Researcher: A lysine on one of the target's loops faces a cluster of binder aspartates. The target is a DUF4469 domain-containing protein from Bacteroides, and the binder is a 64-residue minibinder.

Target: MREAIAKTRVQILGEKTNSMYIAGSEDAATRAGDGSCTPSRNYVLNVRMLKIAGSDPSVGITLTSQSGSLIKLAADMIAVNNPSQLIILLPADLTAGTYELRVTTQYAGGGKALKTPRSMSKLITVGGDEPENPFE

Starting binder: NRPSDAELLAFIRNAYRNEGLSDEDDLYEIAVPQIEDSEAYRRDPAYYERRIRELVREYRAEQQ

The predicted pose of the binder on its target:
């Protein structure tokens, strides 16, 4: 969320002031939309005007652990890449914890590519510590 | 609806402040797609493309 926009304008404009954003997500394994994800399974990002494009070496998707370990996804781990949807294959060896999922791109919406890469991030969790619900 | 200067400036300002974009062409390129589907843009694309370029230049000048 962009707190630097005037508070009144943020209330009026909401997500419409962002030229790109992550609108939602889904773990393909569980269908959960709460940011939980499953290693070795597809993770769906519903996005707006956010496509991975450009030749800058930073372009792509990274996962950064709480300890600061960084994994950049190989290109073949990005199964769907269009301006409204990203689907990625999560690495099989992700350990439990919280990660920053960061999308970096030079896509701008169909005109010329950006000269400067820009990024959008989301927190995701693997095997969180949430107590099991006994009714499940 | 007709895109307003205030709406266009909101996208430009957000890109500048929060996305690290300061280049005139970068700011232009993120703003145009926000209105490309509007009826007003379709009727007069040259006006809005010129207007967006003007707004980008004015905003950048204010940040100097």
């Amino acid at each position: 969320m962009r707190e630097a926009i005037a508070k009144t304008r943020v209330q009026i404009l909401g997500e419409k002031t962002n030229s790109m954003y992550i609108a939602g997500s889904e773990d393909a394994a569980t269908r959960a939309g709460d940011g939980s994800c499953t290693p070795s399974r597809n993770y769906v990002l519903n996005v707006r005007m956010l496509k991975i494009a450009g030749s800058d070496p930073s372009v792509g998707i990274t996962l950064t652990s709480q300890s600061g370990s960084l994994i950049k996804l190989a290109a073949d781990m990005i199964a769907v890449n269009n301006p409204s949807q990203l689907i990625i294959l999560l690495p099989a060896d992700l350990t439990a914890g919280t990660y920053e999922l960061r999308v970096t791109t030079q896509y701008a919406g169909g005109g010329k590519a950006l000269k400067t890469p820009r990024s959008m991030s989301k927190l995701i969790t693997v095997g969180g510590d949430e107590p099991e619900n006994p009714f499940e | 609806n007709r895109p307003s200067d205030a709406e266009l400036l909101a996208f430009i300002r957000n890109a500048y402040r929060n996305e690290g974009l300061s280049d005139e062409d970068d700011l232009y390129e993120i703003a145009v797609p926000q209105i490309e589907d509007s009826e007003a843009y379709r009727r007069d694309p040259a006006y809005y493309e010129r207007r967006i370029r003007e707004l980008v230049r004015e905003y950048r000048a204010e940040q100097q």

Modeller: That lysine is the target's K115. All structures here, and all verdicts on whether binding rises, falls or holds, are computed rather than measured. Each step mutates the template, the best design so far.

Researcher: Suppose R17E and E29G are introduced into the binder. What happens?

Modeller: Predicted binding weakens sharply. Binder position 17 makes no lasting contact either way. E29, on the second helix, lies against target G111 and K112 and hydrogen-bonds to the K112 backbone. Glycine has no side chain to do that and only grazes A108, and the binder repositions.

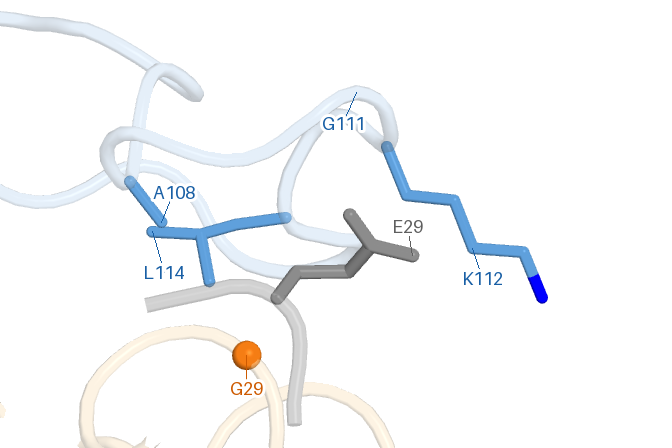
E29G near target A108, G111 and K112, with the old side chain gray, the new orange and target residues blue. Only one of the repeated predictions is pictured each time, with dashes for its possible hydrogen bonds; a bond that most other predictions lack is treated as absent in the text.

Researcher: Is it true that E19D with L21F leaves binding unaffected?

Modeller: No, predicted binding drops steeply. In the binder's loop, the shorter D19 loses the salt bridge to target R118, though it hydrogen-bonds to R118 and S19. The bulkier F21 trades target T116 for M20. The binder moves, and its first helix loses some contact with T17.

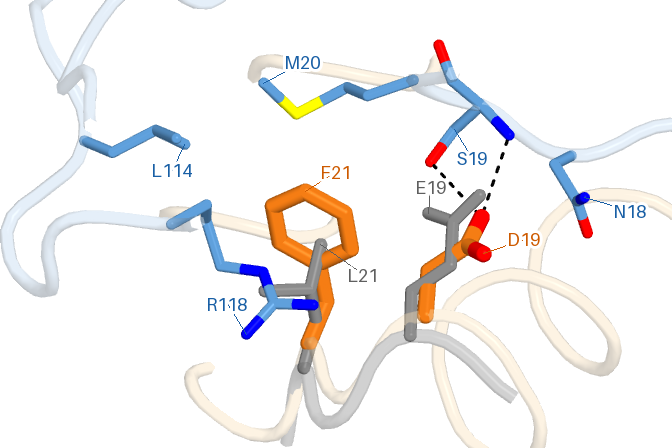
L21F and E19D near target S19, M20 and R118, with the old binder overlaid on the new pose.

Researcher: Is the interaction likely to be reinforced by A10P and I30A?

Modeller: No, likely undermined. I30 rests against target S19 and L114, whereas alanine just brushes R118, and the binder sits differently. Position 10 only skims target T17 either way, but proline may disturb the first helix.

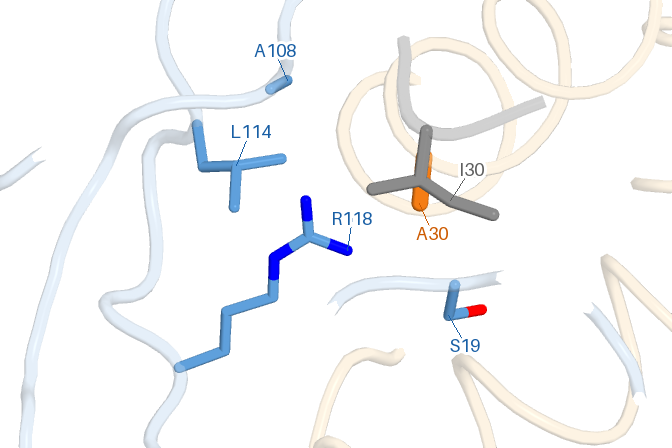
I30A near target S19, L114 and R118.

Researcher: What is the expected effect of N14Q and P33M?

Modeller: They are expected to enhance binding. On the second helix, P33 touches target M49 and G109; the long, flexible methionine also reaches S19, Y107 and A108. Binder Q14 keeps the hydrogen bond to target N18 but loses the one to T17's backbone. Fuller packing at 33 plausibly helps, though neither mutation appears alone. This becomes the template.

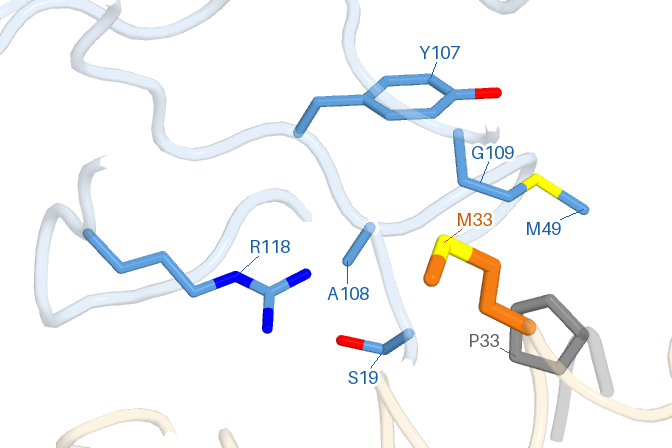
P33M near target S19, M49, Y107, A108 and G109.

Researcher: Should the Q34A, E36R variant count as a downgrade?

Modeller: Yes, a large predicted downgrade. Binder Q34 hydrogen-bonds to target R48 and the backbone of T17 and N18, and alanine keeps none of this. R36 exchanges a bond to the target's G110 backbone for bonds at A108 and G109, which apparently cannot compensate.

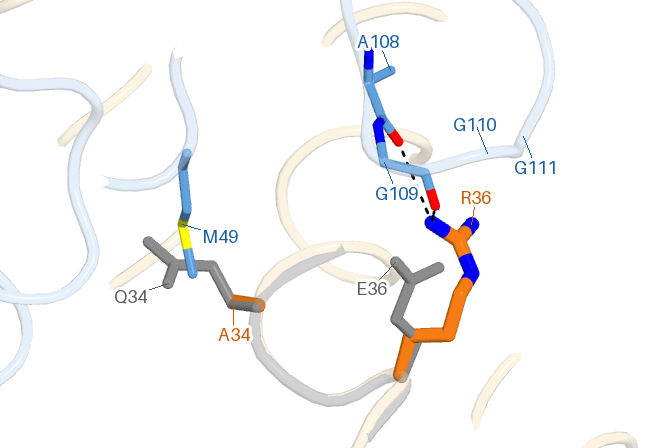
E36R and Q34A near target M49, A108, G109 and G110, with the old binder overlaid on the new pose.

Researcher: Suppose the template takes Q14N and E19S?

Modeller: Binding probably weakens. The binder's N14 still touches target T17 but lacks the hydrogen bond to N18. Serine at binder position 19 hydrogen-bonds to target R118, yet without a charge it cannot keep the salt bridge, and the bonds to target S19 go too.

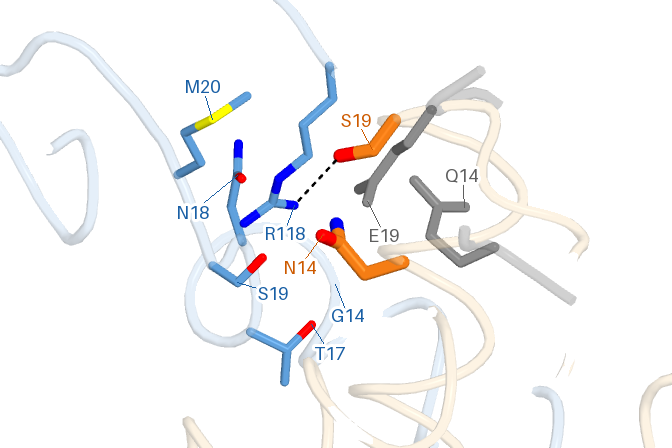
E19S and Q14N near target T17, N18, S19 and R118.

Researcher: Do Q14S and M33K leave binding unchanged?

Modeller: No, it is predicted to fall a long way. Binder S14 still hydrogen-bonds to target N18, so suspicion falls on K33, which keeps target M49 and G109 but loses S19, Y107 and A108. A charged tip may suit this partly nonpolar patch poorly.

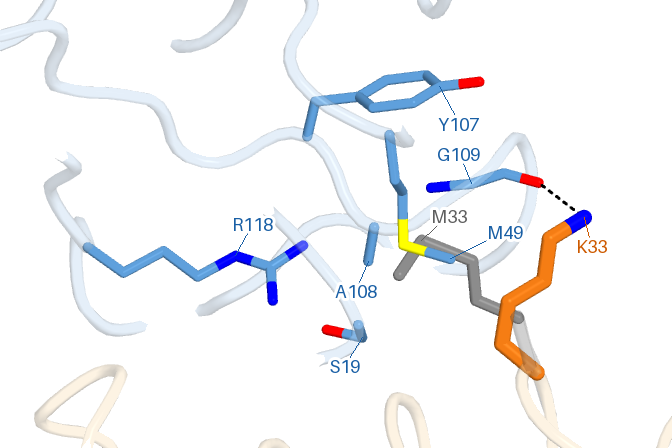
M33K near target M49, Y107, A108 and G109.

Researcher: Are E29R and M33L likely to reinforce the interaction?

Modeller: No, they likely undermine it badly. R29 reverses the binder's charge beside target K112 and loses the backbone bond there, resting against A108 instead. Binder L33 reaches only target M49 and A108, suggesting that methionine's reach matters as well as its nonpolar character.

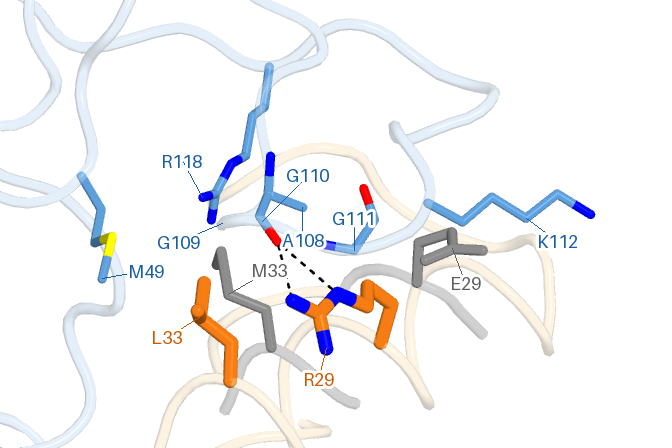
M33L and E29R near target M49, A108 and K112.

Researcher: What should I expect from D26L and E29L?

Modeller: Greatly diminished predicted binding, with no reliable placement of the binder. In the template, D26 on the second helix hydrogen-bonds to the backbone of target K115 and T116, and E29 to that of K112. Exposed loop backbone generally needs polar partners, which leucine side chains cannot supply.

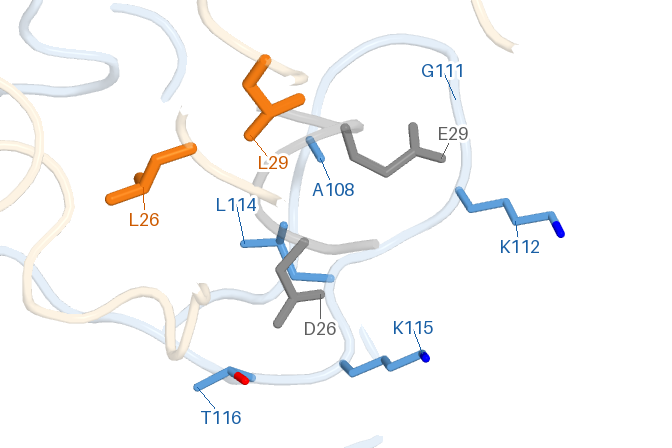
E29L and D26L near target K112, K115 and T116, overlaid on the template's pose.

Researcher: Is the L21A, D23S variant a downgrade?

Modeller: Yes, a severe predicted one, and its bound arrangement is uncertain. In the template's loop, L21 nestles against target L114, T116 and R118, while D23 forms a salt bridge with K115. These mutations remove nonpolar bulk and a charge together, so either loss could be responsible.

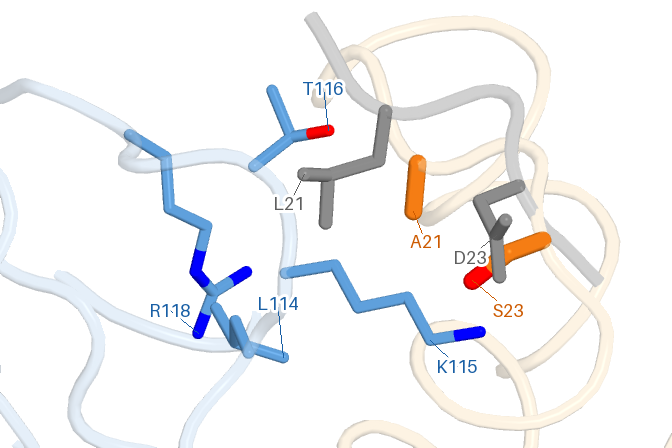
L21A and D23S near target L114, K115, T116 and R118.

Researcher: Suppose F11D and D26H go in?

Modeller: Binding probably weakens greatly, and no trustworthy complex emerges. On the first helix, aspartate replaces a ring that leans on target T17. Histidine can hydrogen-bond, but it is larger than D26 and usually neutral, so it may fit the target's K115 and T116 backbone poorly.

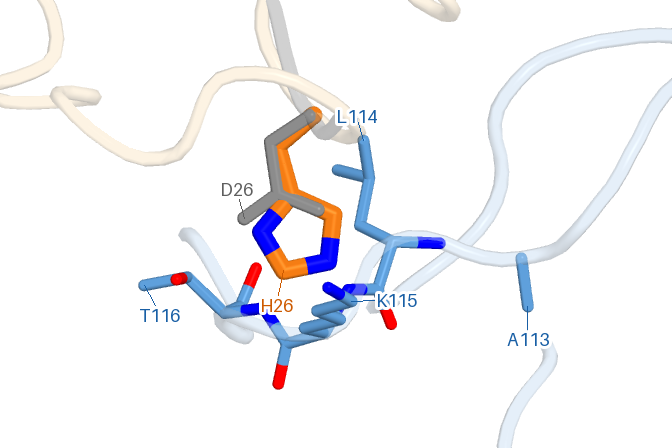
D26H near target L114, K115 and T116, overlaid on the template's pose.

Researcher: Is it true that D23A with D25Y makes no difference?

Modeller: No, predicted binding drops heavily, leaving the binder's position unresolved. Both binder aspartates form salt bridges with target K115, and neither replacement is charged. That suggests the lysine needs acidic neighbours, although tyrosine's bulk could also interfere.

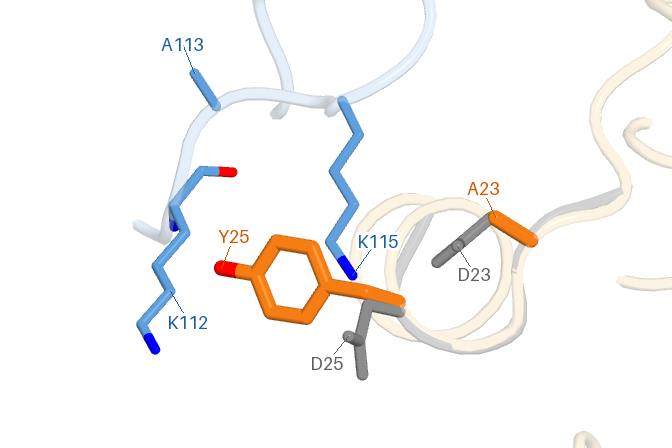
D25Y and D23A near target K112, A113 and K115, overlaid on the template's pose.

Researcher: Is the interface likely to be strengthened by E29Y and I30V?

Modeller: No, likely much weakened. Binder Y29 still lies against target K112 but loses the backbone hydrogen bond, so touching alone seems insufficient. The smaller V30 keeps target L114 and loses S19. Binder E36 also lets go of target G109 and G110.

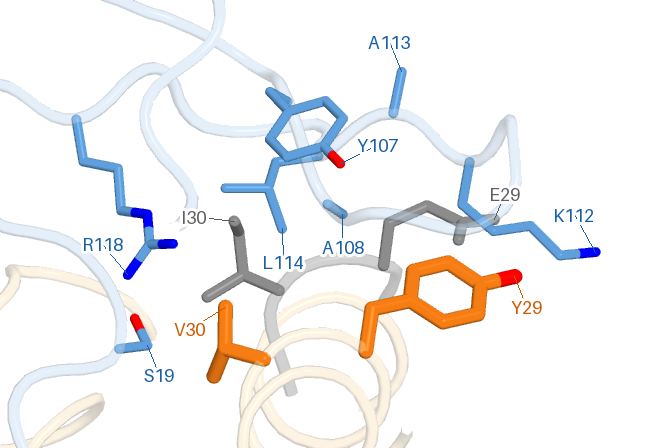
E29Y and I30V near target S19, K112 and L114.

Researcher: What is the expected effect of E19Y and D26M?

Modeller: They are expected to diminish binding greatly, with no dependable docking arrangement. Both remove binder carboxylates: E19's pairs with target R118, and D26's holds the loop at K115 and T116. Every replacement of D26 so far gives this uncertainty, though always alongside another mutation.

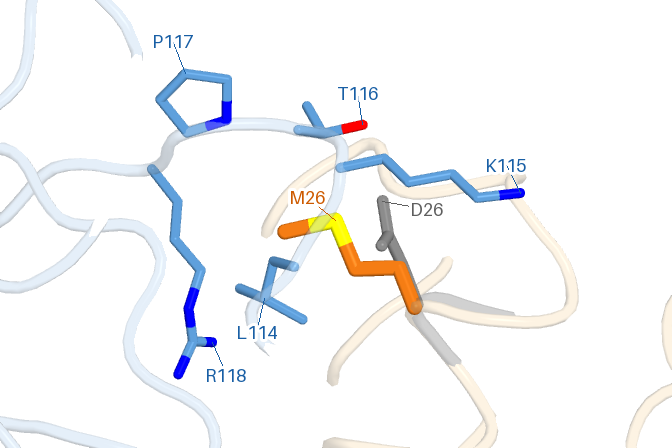
D26M near target K115, T116 and R118, overlaid on the template's pose.

Researcher: Should D23E with I30F be considered a downgrade?

Modeller: Yes, a large one in the predictions, which cannot place the binder securely. Binder E23 keeps the charge that pairs with target K115 but adds length. F30 may crowd the space by target S19 and L114. Without new contacts to inspect, the cause stays open.

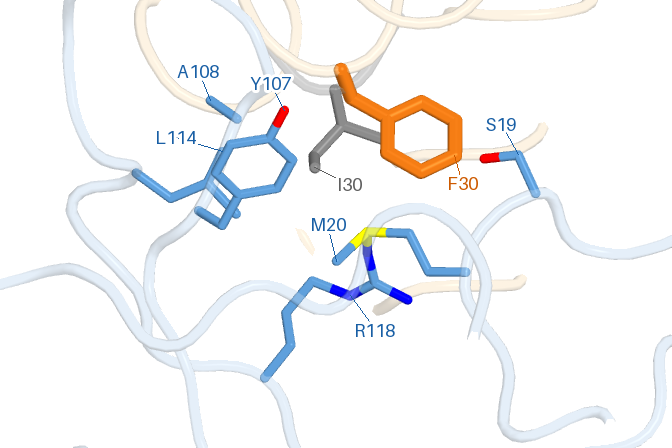
I30F near target S19, Y107, L114 and R118.

Researcher: Suppose we introduce F11I and E36D?

Modeller: Binding probably weakens. Binder I11 loses the contact with target T17. In the loop after the second helix, D36 keeps its charge but seems too short to reach target G109 and the G110 backbone. Binder Q34 also loses its bonds to target T17 and N18.

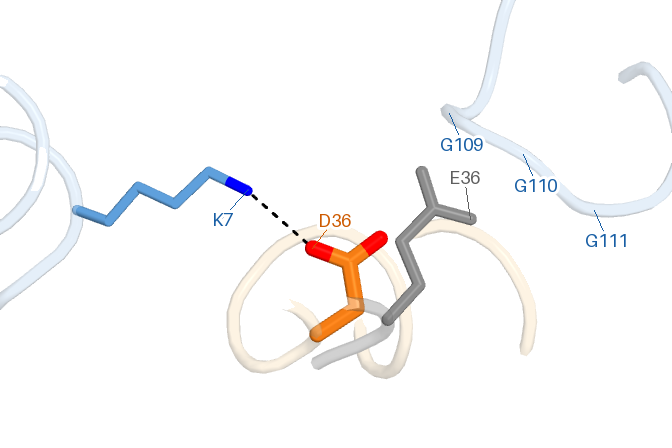
E36D near target G109, G110 and G111.

Researcher: Do I30N and D37E leave binding unaffected?

Modeller: No, predicted binding rises. Binder N30 gives up isoleucine's packing against target S19 and L114 and instead hydrogen-bonds to S19 and R118. A compact amide plausibly suits those polar neighbours better than the nonpolar residues tried. Binder position 37 stays out of steady contact, though an indirect contribution is possible. Both mutations enter the template.

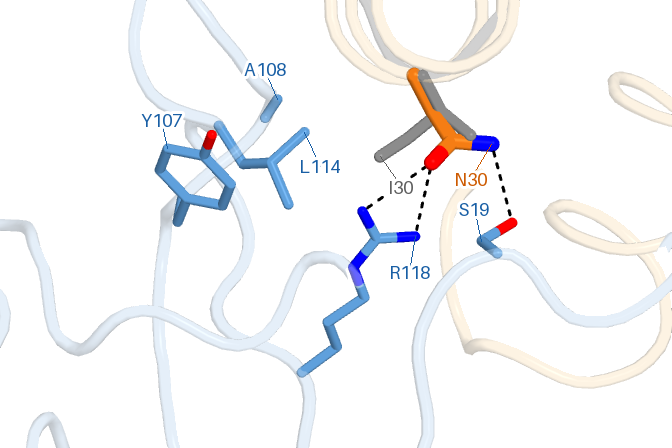
I30N near target S19, L114 and R118.

Researcher: Are E7K and E36K likely to reinforce the interaction?

Modeller: No, they likely undermine it severely. Binder K7 merely grazes target T17, from a position with no firm contact before. K36 loses glutamate's hold on target G109 and G110, and binder M33 slips from S19 and M49. Adding positive charge near a site rich in lysine and arginine may also hurt.

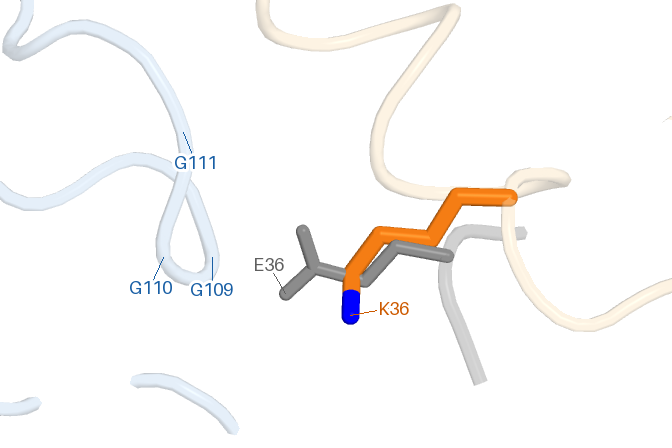
E36K near target G109, G110 and G111.

Researcher: Which design is best overall?

Modeller: The one carrying N14Q, I30N, P33M and D37E. It is predicted to bind better than the start, and its interface is modelled with confidence.

Final binder: NRPSDAELLAFIRQAYRNEGLSDEDDLYENAVMQIEESEAYRRDPAYYERRIRELVREYRAEQQ

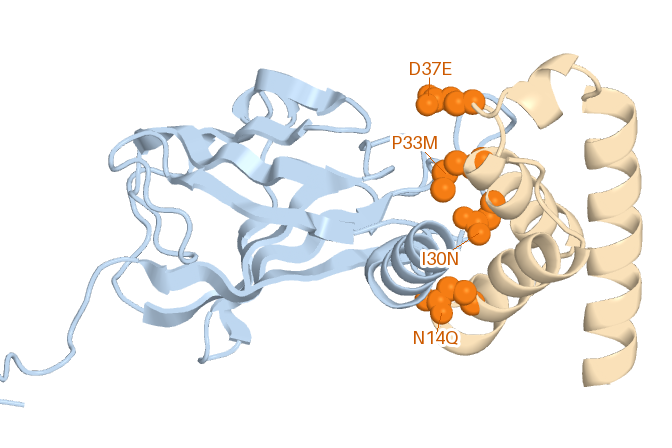
The final complex, with the target pale blue, the binder pale orange and side chains that differ from the start as orange spheres.

Researcher: What does this target want from a binder?

Modeller: The predictions favor acidic side chains of the right length along its positively charged loop. Binder D23 and D25 pair with target K115, and E19 with R118. Binder D26 bonds to the target backbone at K115 and T116, E29 at K112, and E36 at G110.

They also favor leucine at binder position 21 against target L114, and methionine at 33 across M49, Y107 and A108. Amides suit the polar spots: binder N30 between target S19 and R118, Q34 by S19 and R48, and Q14 by N18.

They disfavor neutralizing, reversing or shortening those acids, shrinking L21 or Q34, putting a ring or a smaller nonpolar residue at 30, and placing lysine or leucine at 33. Since the mutations come in pairs, each single-position preference remains an inference.